The target was the NTP pyrophosphohydrolase MazG putative catalytic core domain-containing protein.

Target sequence: MEFKDLLKFIEVEDKRLTDFYNTYKEPEKKILGRTVKLSEELGELSNEILSHLSLQRKGKLENQKKDKLSEEFADMIITTLLVAKSMNIDIEKALEKKIKTIDGRY

Starting minibinder: SDDLVDQLRVQAALMKIRGAALWLLLMLSAGGPSNEAQVRPLRAELRSAERRLERAREGIEEIESPEARRQFEREAREIARQLRRARRELDRQ

Predicted complex (target, then binder):
């Protein structure tokens, strides 16, 4: 999957969610709703990371649990991109600029 | 277990639940759901948040630090109020 394919998915998902939730038809409420969802997803990811480490230490980590952790990481990325989409951020350009900055430190 | 790790778990749980509560209140504000298909996922989210809050409160009781326990209890009470408001708004739908 190329990054541009992911951004195309974000465009489709943005439209589907906006069509489904009446609240999201108001642009400011959409931004706020996605912002609080981002906070929620961070809490969920944190819980999964802590659960993963606990089960790993006990030798009880199963593949289904690893799949759940992977899903939480994906949810975090998608939610973040939806927030950026709501705010009309050119995320590809923002990432390119930031990566160049980070690389320039070395 | 380490009390700091237990505090981190409670913090993560409360972050998730607070996000869900605030999201529900926003989604139930003016211009919210207009049919059962739109209401159903909100009701499911509310029930999940309520169950998670009950479990988080149990975890707070196990925190050794009195200061941390007090802080988490205050936050849990605030979240509980938000979820009760969301439930009232859902019942109006």
């Amino acid at each position: 999957m190329e990054f541009k394919d992911l951004l195309k998915f974000i465009e489709v998902e943005d439209k589907r969610l906006t069509d489904f939730y009446n609240t999201y038809k108001e642009p400011e409420k959409k931004i706020l709703g996605r912002t609080v969802k981002l906070s929620e997803e961070l809490g969920e990811l944190s819980n999964e990371i802590l659960s993963h480490l606990s089960l790993q230490r006990k030798g009880k980590l199963e593949n289904q649990k690893k799949d759940k952790l992977s899903e939480e990481f994906a949810d975090m990325i998608i939610t973040t991109l939806l927030v950026a989409k709501s705010m009309n951020i050119d995320i590809e350009k923002a990432l390119e600029k930031k990566i160049k900055t980070i690389d320039g430190r070395y | 277990s380490d009390d700091l790790v237990d505090q981190l778990r409670v913090q993560a749980a409360l972050m998730k639940i607070r996000g869900a509560a605030l999201w529900l209140l926003l989604m139930l504000s003016a211009g919210g759901p207009s049919n059962e298909a739109q209401v159903r996922p909100l009701r499911a989210e509310l029930r999940s948040a309520e169950r998670r809050l009950e479990r988080a409160r149990e975890g707070i009781e196990e925190i050794e630090s009195p200061e941390a326990r007090r802080q988490f209890e205050r936050e849990a009470r605030e979240i509980a109020r938000q979820l009760r408001r969301a439930r009232r708004e859902l019942d109006r739908q």

All structures and binding effects described here were computed, not measured.

The first variant was K16L/P33I. On the binder's first helix, K16 lay against target E40, G43 and E44 and formed salt bridges with the glutamates, while P33, in the binder's loop, only grazed target N22. The pair left the binder no more or less sticky in the prediction, so the starting sequence remained the working design. L16 covered the same residues without the salt bridges, I33 stayed peripheral, and the loop lost backbone hydrogen bonds to target K29 and N22. The lysine's charge therefore seemed dispensable.

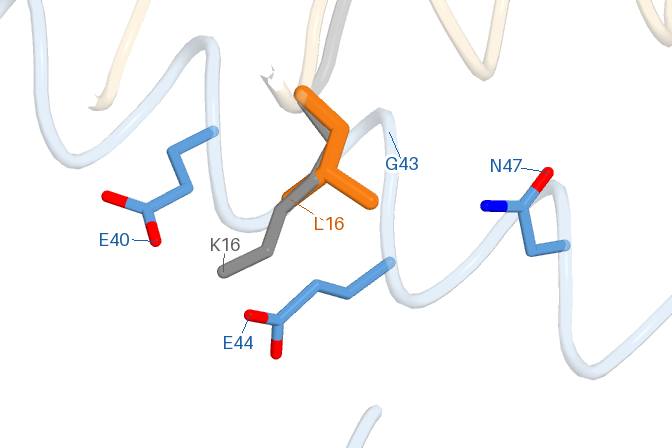
K16L beside target E40, G43, E44 and N47, with the old side chain gray, the new one orange and target residues blue. Each close-up shows one of several predicted models, with close polar atoms joined by dashes; only those that persist from model to model count as bonds in the text.

K16R/G19H exchanged that salt-bridging lysine for arginine and added a side chain at binder G19, which had brushed target V36 and E40. Incorporating both was predicted to reduce affinity, and they were dropped. No reliable bound structure emerged. Histidine may have crowded a spot where glycine let the helices approach, but the arginine could also have been responsible.

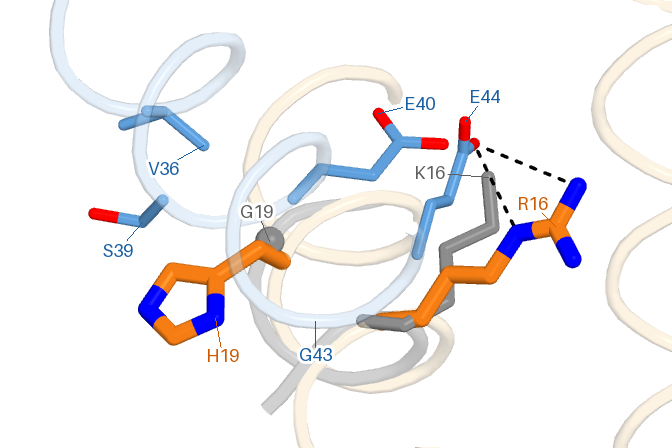
K16R/G19H with target V36, S39, E40, G43 and E44.

S34D altered a loop serine that made only glancing contact with target N22. For the binder carrying it, the computed association was on par with the working design, which stayed unchanged. D34 did hydrogen-bond to target N22, but such a bond at the rim may gain little over the bonds to water it replaces.

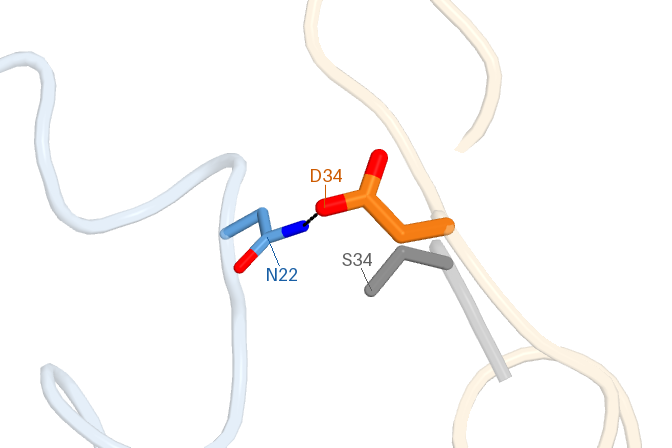
S34D next to target N22.

L26A shortened a first-helix leucine that rested on target K29 and L32. The binder's predicted hold became far looser, and the leucine was kept. The complex could no longer be modelled with confidence. Alanine presumably could not reach the nonpolar surface offered by the target's leucine and the stem of its lysine.

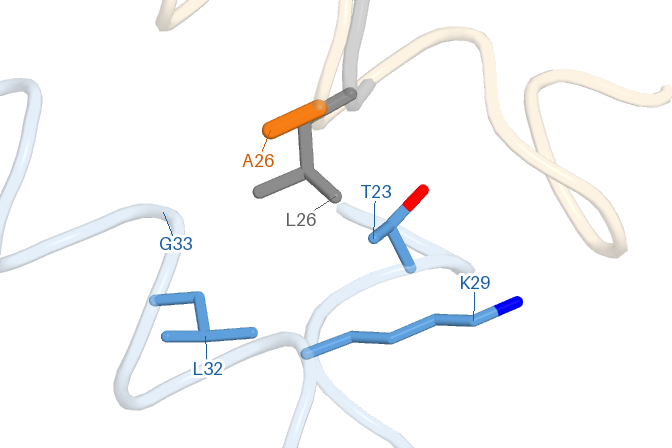
L26A among target T23, K29, L32 and G33.

K16M/A30M replaced the lysine paired with target E40 and E44, along with a loop alanine whose backbone hydrogen-bonded to target K29. These substitutions were predicted to render the binder less sticky and were not retained. Its placement was too uncertain to interpret. Since leucine had been tolerated at binder position 16, loss of charge alone seemed an unlikely cause.

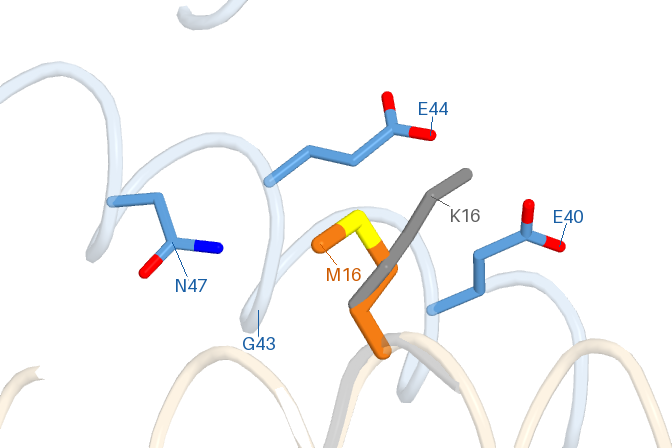
K16M facing target E40, G43, E44 and N47.

K16Q/P41V changed the same lysine together with P41, which sat on the binder's second helix against target F20. Incorporating the pair boosted predicted affinity, and this became the working design. Q16 lay over target G43 and E44 and hydrogen-bonded to E44 and N47. V41 reached target Y21 as well as F20, and binder Q38 also settled against F20. Neutral hydrogen bonding and fuller coverage of the aromatic rings were both plausible gains, though their contributions could not be separated.

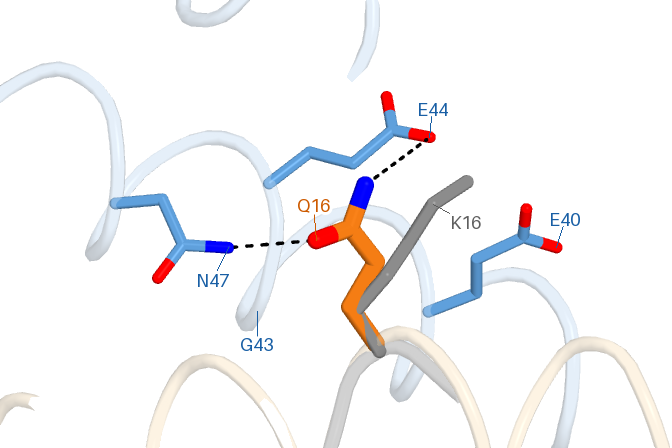
K16Q facing target E40, G43, E44 and N47.

L8A/Q16R trimmed a leucine at the edge of target L50 and replaced the glutamine bonded to target E44 and N47. The modelled association was strongly disfavored relative to the working design, and the variant was discarded. It gave no trustworthy arrangement of the chains. Arginine at binder position 16 had now fared poorly twice, suggesting an awkward fit, although each time another substitution accompanied it.

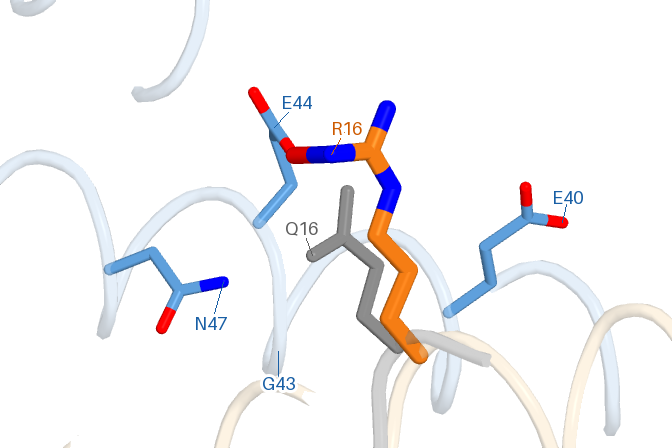
Q16R facing target E40, G43, E44 and N47.

A30P put proline in place of the loop alanine whose backbone bonded to target K29. The predicted hold on the target tightened, and the substitution joined the working design. P30 kept that backbone bond, while binder Q16 lost its hydrogen bond to target E44, so the contacts did not explain the gain. Proline restricts backbone rotation and may have held the loop nearer its bound shape.

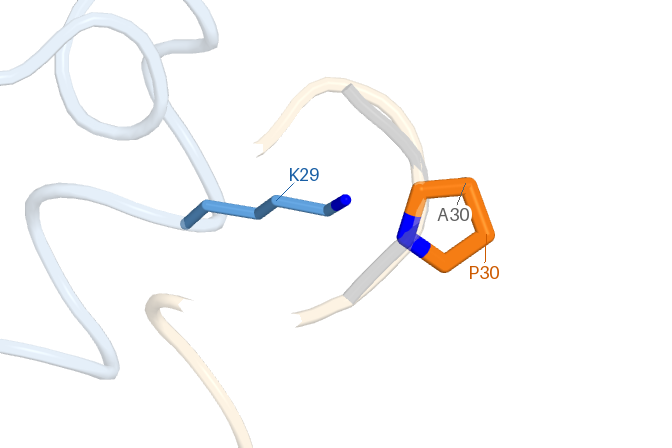
A30P next to target K29.

In L8V/G32D, the binder's leucine had lightly touched target L50, and its glycine had made a backbone hydrogen bond to target N22. The pair made the binder less sticky in the prediction and was set aside. V8 nestled against target L50, and D32 formed a salt bridge with target K29 but also approached the like charge of E26. Despite gains elsewhere, binder S29 and P30 lost their hydrogen bonds to target K29, as did binder G31 to target N22. Disturbing the loop probably cost more than the new contacts returned.

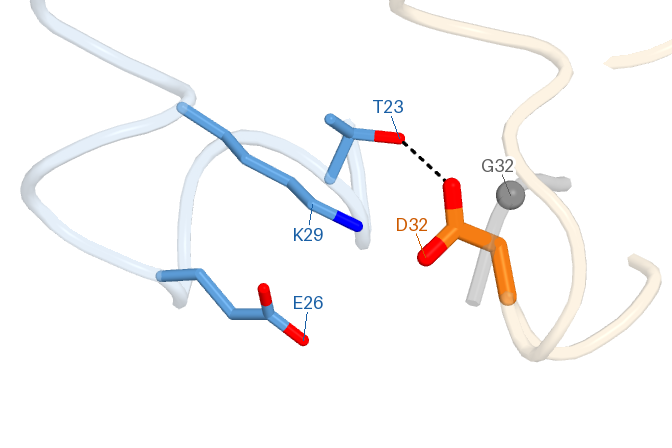
G32D with target T23, E26 and K29.

A20L/P30M enlarged an alanine that skimmed target E40 and removed the proline whose backbone bonded to target K29. Incorporating them was expected to reduce affinity sharply, and neither was kept. L20 and M30 hardly engaged those target residues, and binder S29 and G31 again lost their hydrogen bonds. Binder R52 also lost a salt bridge to target E40. Both variants containing M30 had fared poorly, consistent with a sensitive loop, but neither isolated it.

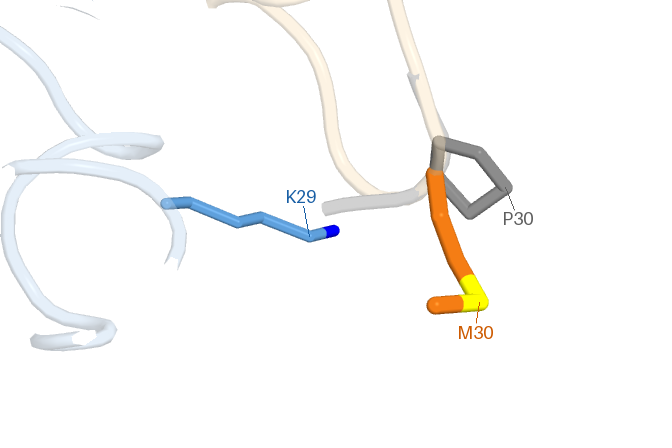
P30M next to target K29.

W23E replaced a first-helix tryptophan that fitted against target Y21, G33, V36 and K37 and hydrogen-bonded to Y24. For this binder, the predicted association was heavily disfavored, so the tryptophan stayed. No dependable binding mode was found. Glutamate might in principle have paired with target K37, but it probably could not replace a broad ring spanning so much nonpolar surface.

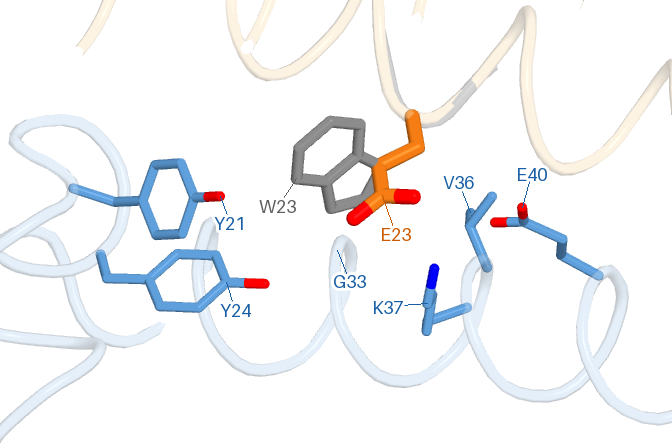
W23E among target Y21, Y24, G33, V36, K37 and E40.

R9L removed a first-helix arginine that lay near the like charge of target R57. The computed hold was looser, and the working design kept its arginine. L9 rested against target L50, but binder Q16 traded its hydrogen bond to target N47 for one to E44, and binder R52 lost its salt bridge to target E40. Those indirect shifts may have outweighed any relief of repulsion.

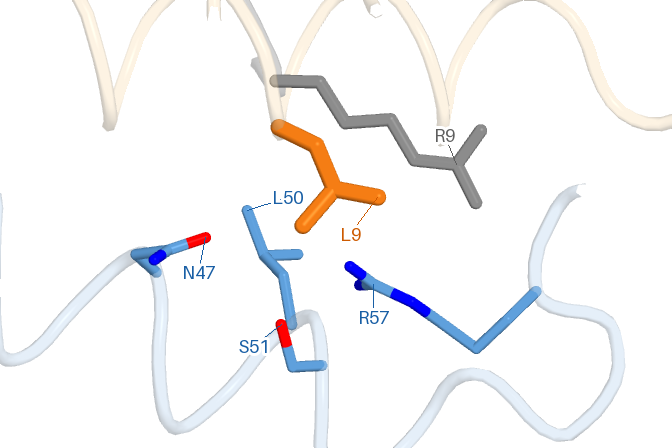
R9L with target N47, L50, S51 and R57.

Q11N/S48R changed a residue on each binder helix, neither in steady contact with the target. The pair was predicted to render the binder stickier and was carried forward. N11 still had no consistent partner, whereas R48 formed a salt bridge with target E44. That made the arginine the likelier contributor, bringing the second helix's charge to an acidic patch, though it was never tested alone.

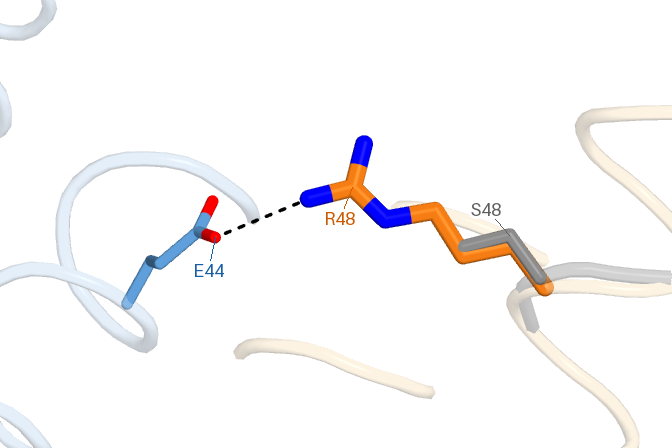
S48R next to target E44.

In Q16F/V41T, the binder's glutamine had covered target G43 and E44 and bonded to N47, and its valine had leaned on target F20 and Y21. Incorporating these substitutions greatly reduced predicted affinity, and they were rejected. F16 lay across target E40, G43 and E44 without the hydrogen bond, T41 retained the aromatic neighbors, and binder W23 lost contact with target V36. A nonpolar ring over carboxylates and a hydroxyl against aromatic rings could each have been a mismatch.

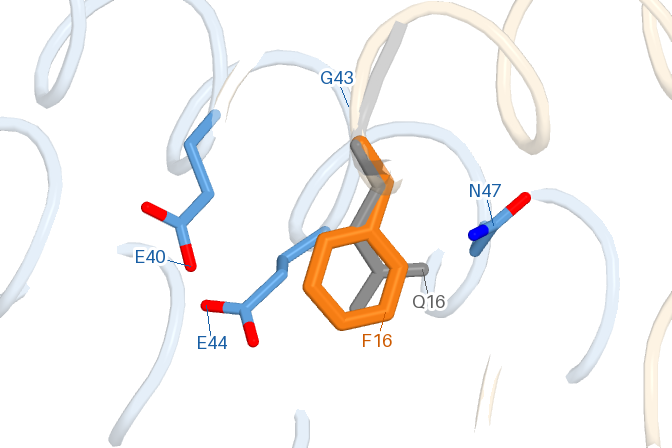
Q16F facing target E40, G43, E44 and N47.

Q38S/R52A shortened two residues on the binder's second helix. Q38 had touched target F20 and hydrogen-bonded to the backbone of F20 and N22, while R52 had formed a salt bridge with target E44. The modelled association was on par with the working design, which was retained. S38 still touched target F20, A52 had no lasting partner, and binder V41 slipped from target Y21. Binder R48 gained a salt bridge to target E40, perhaps compensating for the losses.

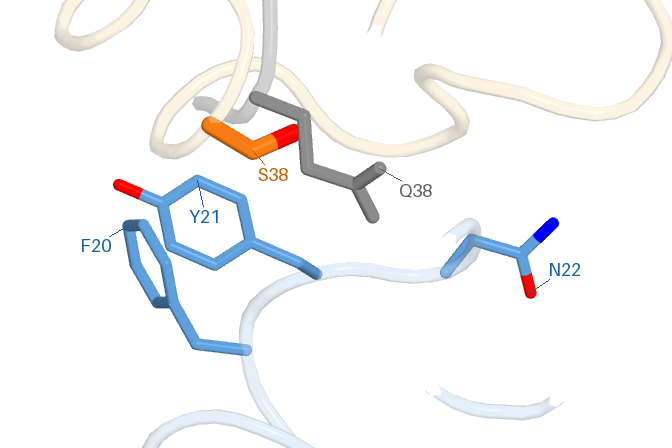
Q38S with target F20, Y21 and N22.

L22K/R52E placed a charge where binder L22 had rested on target V36 and reversed the charge paired with target E44. The predicted hold loosened, and the pair was dropped. K22 scarcely reached target V36, E52 made no stable contact, and binder R48 bridged to target E40 while approaching the positive K37. Since losing R52 had been tolerated in the preceding variant, lost nonpolar packing or an added acid near the target's glutamates seemed the likelier explanation.

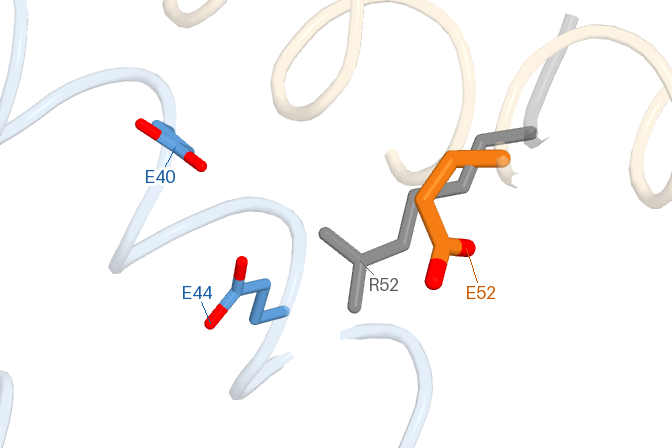
R52E with target E40 and E44.

L26H/S29N changed the leucine lying on target K29 and L32 and the loop serine hydrogen-bonded to K29. Together they left the binder less sticky by prediction and were not adopted. H26 contacted target K29 and G33 and bonded to their backbone, but no longer reached L32. N29 had no regular partner, binder P30 lost its bond to target K29, and binder W23 drew away from target V36. The new polar contacts apparently did not repay the lost packing and loop bonds.

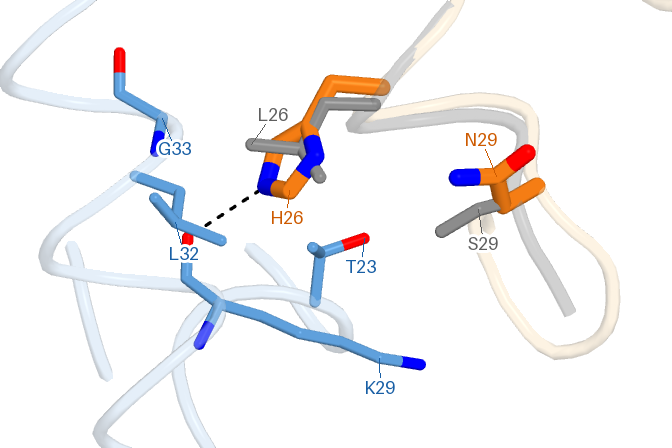
L26H/S29N among target T23, K29, L32 and G33.

W23V/V41M shrank the tryptophan spanning target Y21, Y24, G33, V36 and K37 and lengthened the valine on target F20 and Y21. Incorporating both was predicted to cut affinity severely, and the working design stood. The binder could not be placed reliably. Taken with W23E, this suggested that the site needed tryptophan's size and shape as well as its nonpolar character, although M41 may have contributed.

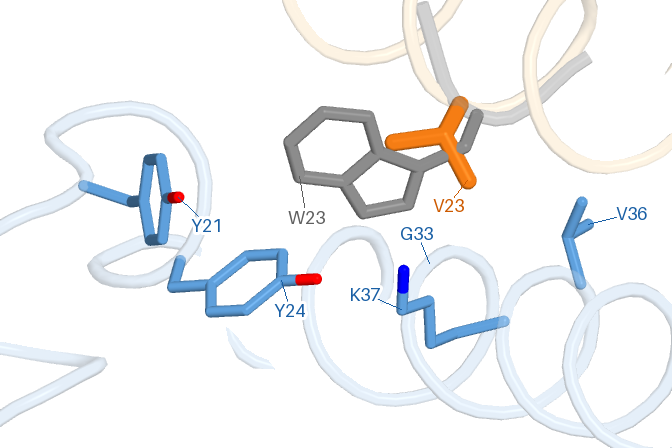
W23V among target Y21, Y24, G33, V36 and K37.

A12D/S29V replaced a first-helix alanine tucked against target S46 and N47 and the serine bonded to target K29. For the binder carrying them, the computed association was strongly disfavored, and neither was kept. D12 retained the same neighbors, but V29 had no persistent contact. Binder Q16 lost its hydrogen bond to target N47, and binder G31 and G32 lost their backbone bonds to target N22. Either a carboxylate in close quarters or a disrupted loop could have accounted for the drop.

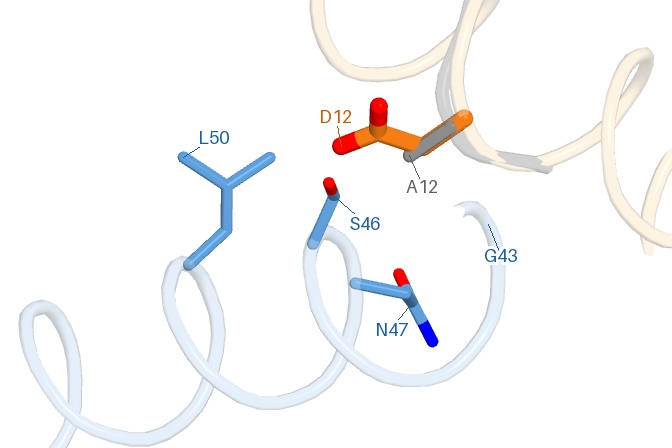
A12D with target G43, S46, N47 and L50.

The best design overall carried Q11N/K16Q/A30P/P41V/S48R. It was predicted to bind far better than the starting minibinder, and its interface was modelled with confidence.

Final sequence: SDDLVDQLRVNAALMQIRGAALWLLLMLSPGGPSNEAQVRVLRAELRRAERRLERAREGIEEIESPEARRQFEREAREIARQLRRARRELDRQ

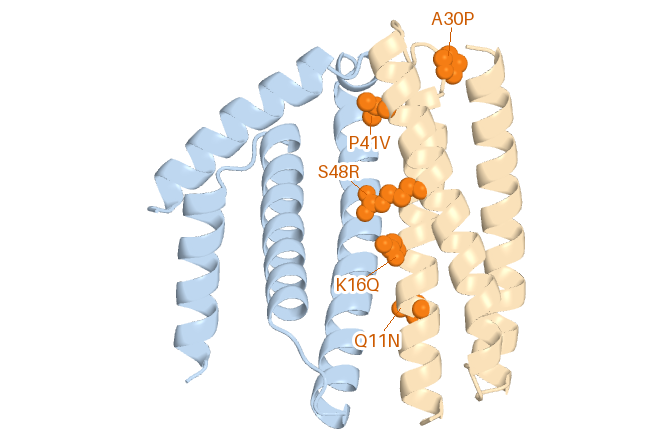
The final complex, with the target pale blue, the binder pale orange and side chains that differ from the start as orange spheres.

The predictions favored a binder built around large nonpolar side chains on its first helix: W23 against target Y21, Y24, G33, V36 and K37, and L26 against target K29 and L32. A single substitution at either was enough to cause a large predicted loss. Binder M15, L22 and M27 extended that surface, and V41 covered target F20 and Y21 from the second helix. In the binder's loop, the favored arrangement was proline at 30, serine at 29 and glycines at 31 and 32, preserving hydrogen bonds to target K29 and N22.

Around target E40, E44 and N47, the predictions favored a binder with a small alanine at 12, a neutral, hydrogen-bonding glutamine at 16 and an arginine at 48, though these preferences came from paired substitutions. Binder R9 was preferred to leucine, while Q38 and R52 appeared replaceable. The variants to avoid were those that shrank W23 or L26, introduced charge at binder positions 12, 22 or 32, put arginine or phenylalanine at 16, or brought an acid to 52. New contacts elsewhere generally brought no predicted benefit when they came at the expense of the nonpolar core or the loop's hydrogen bonds.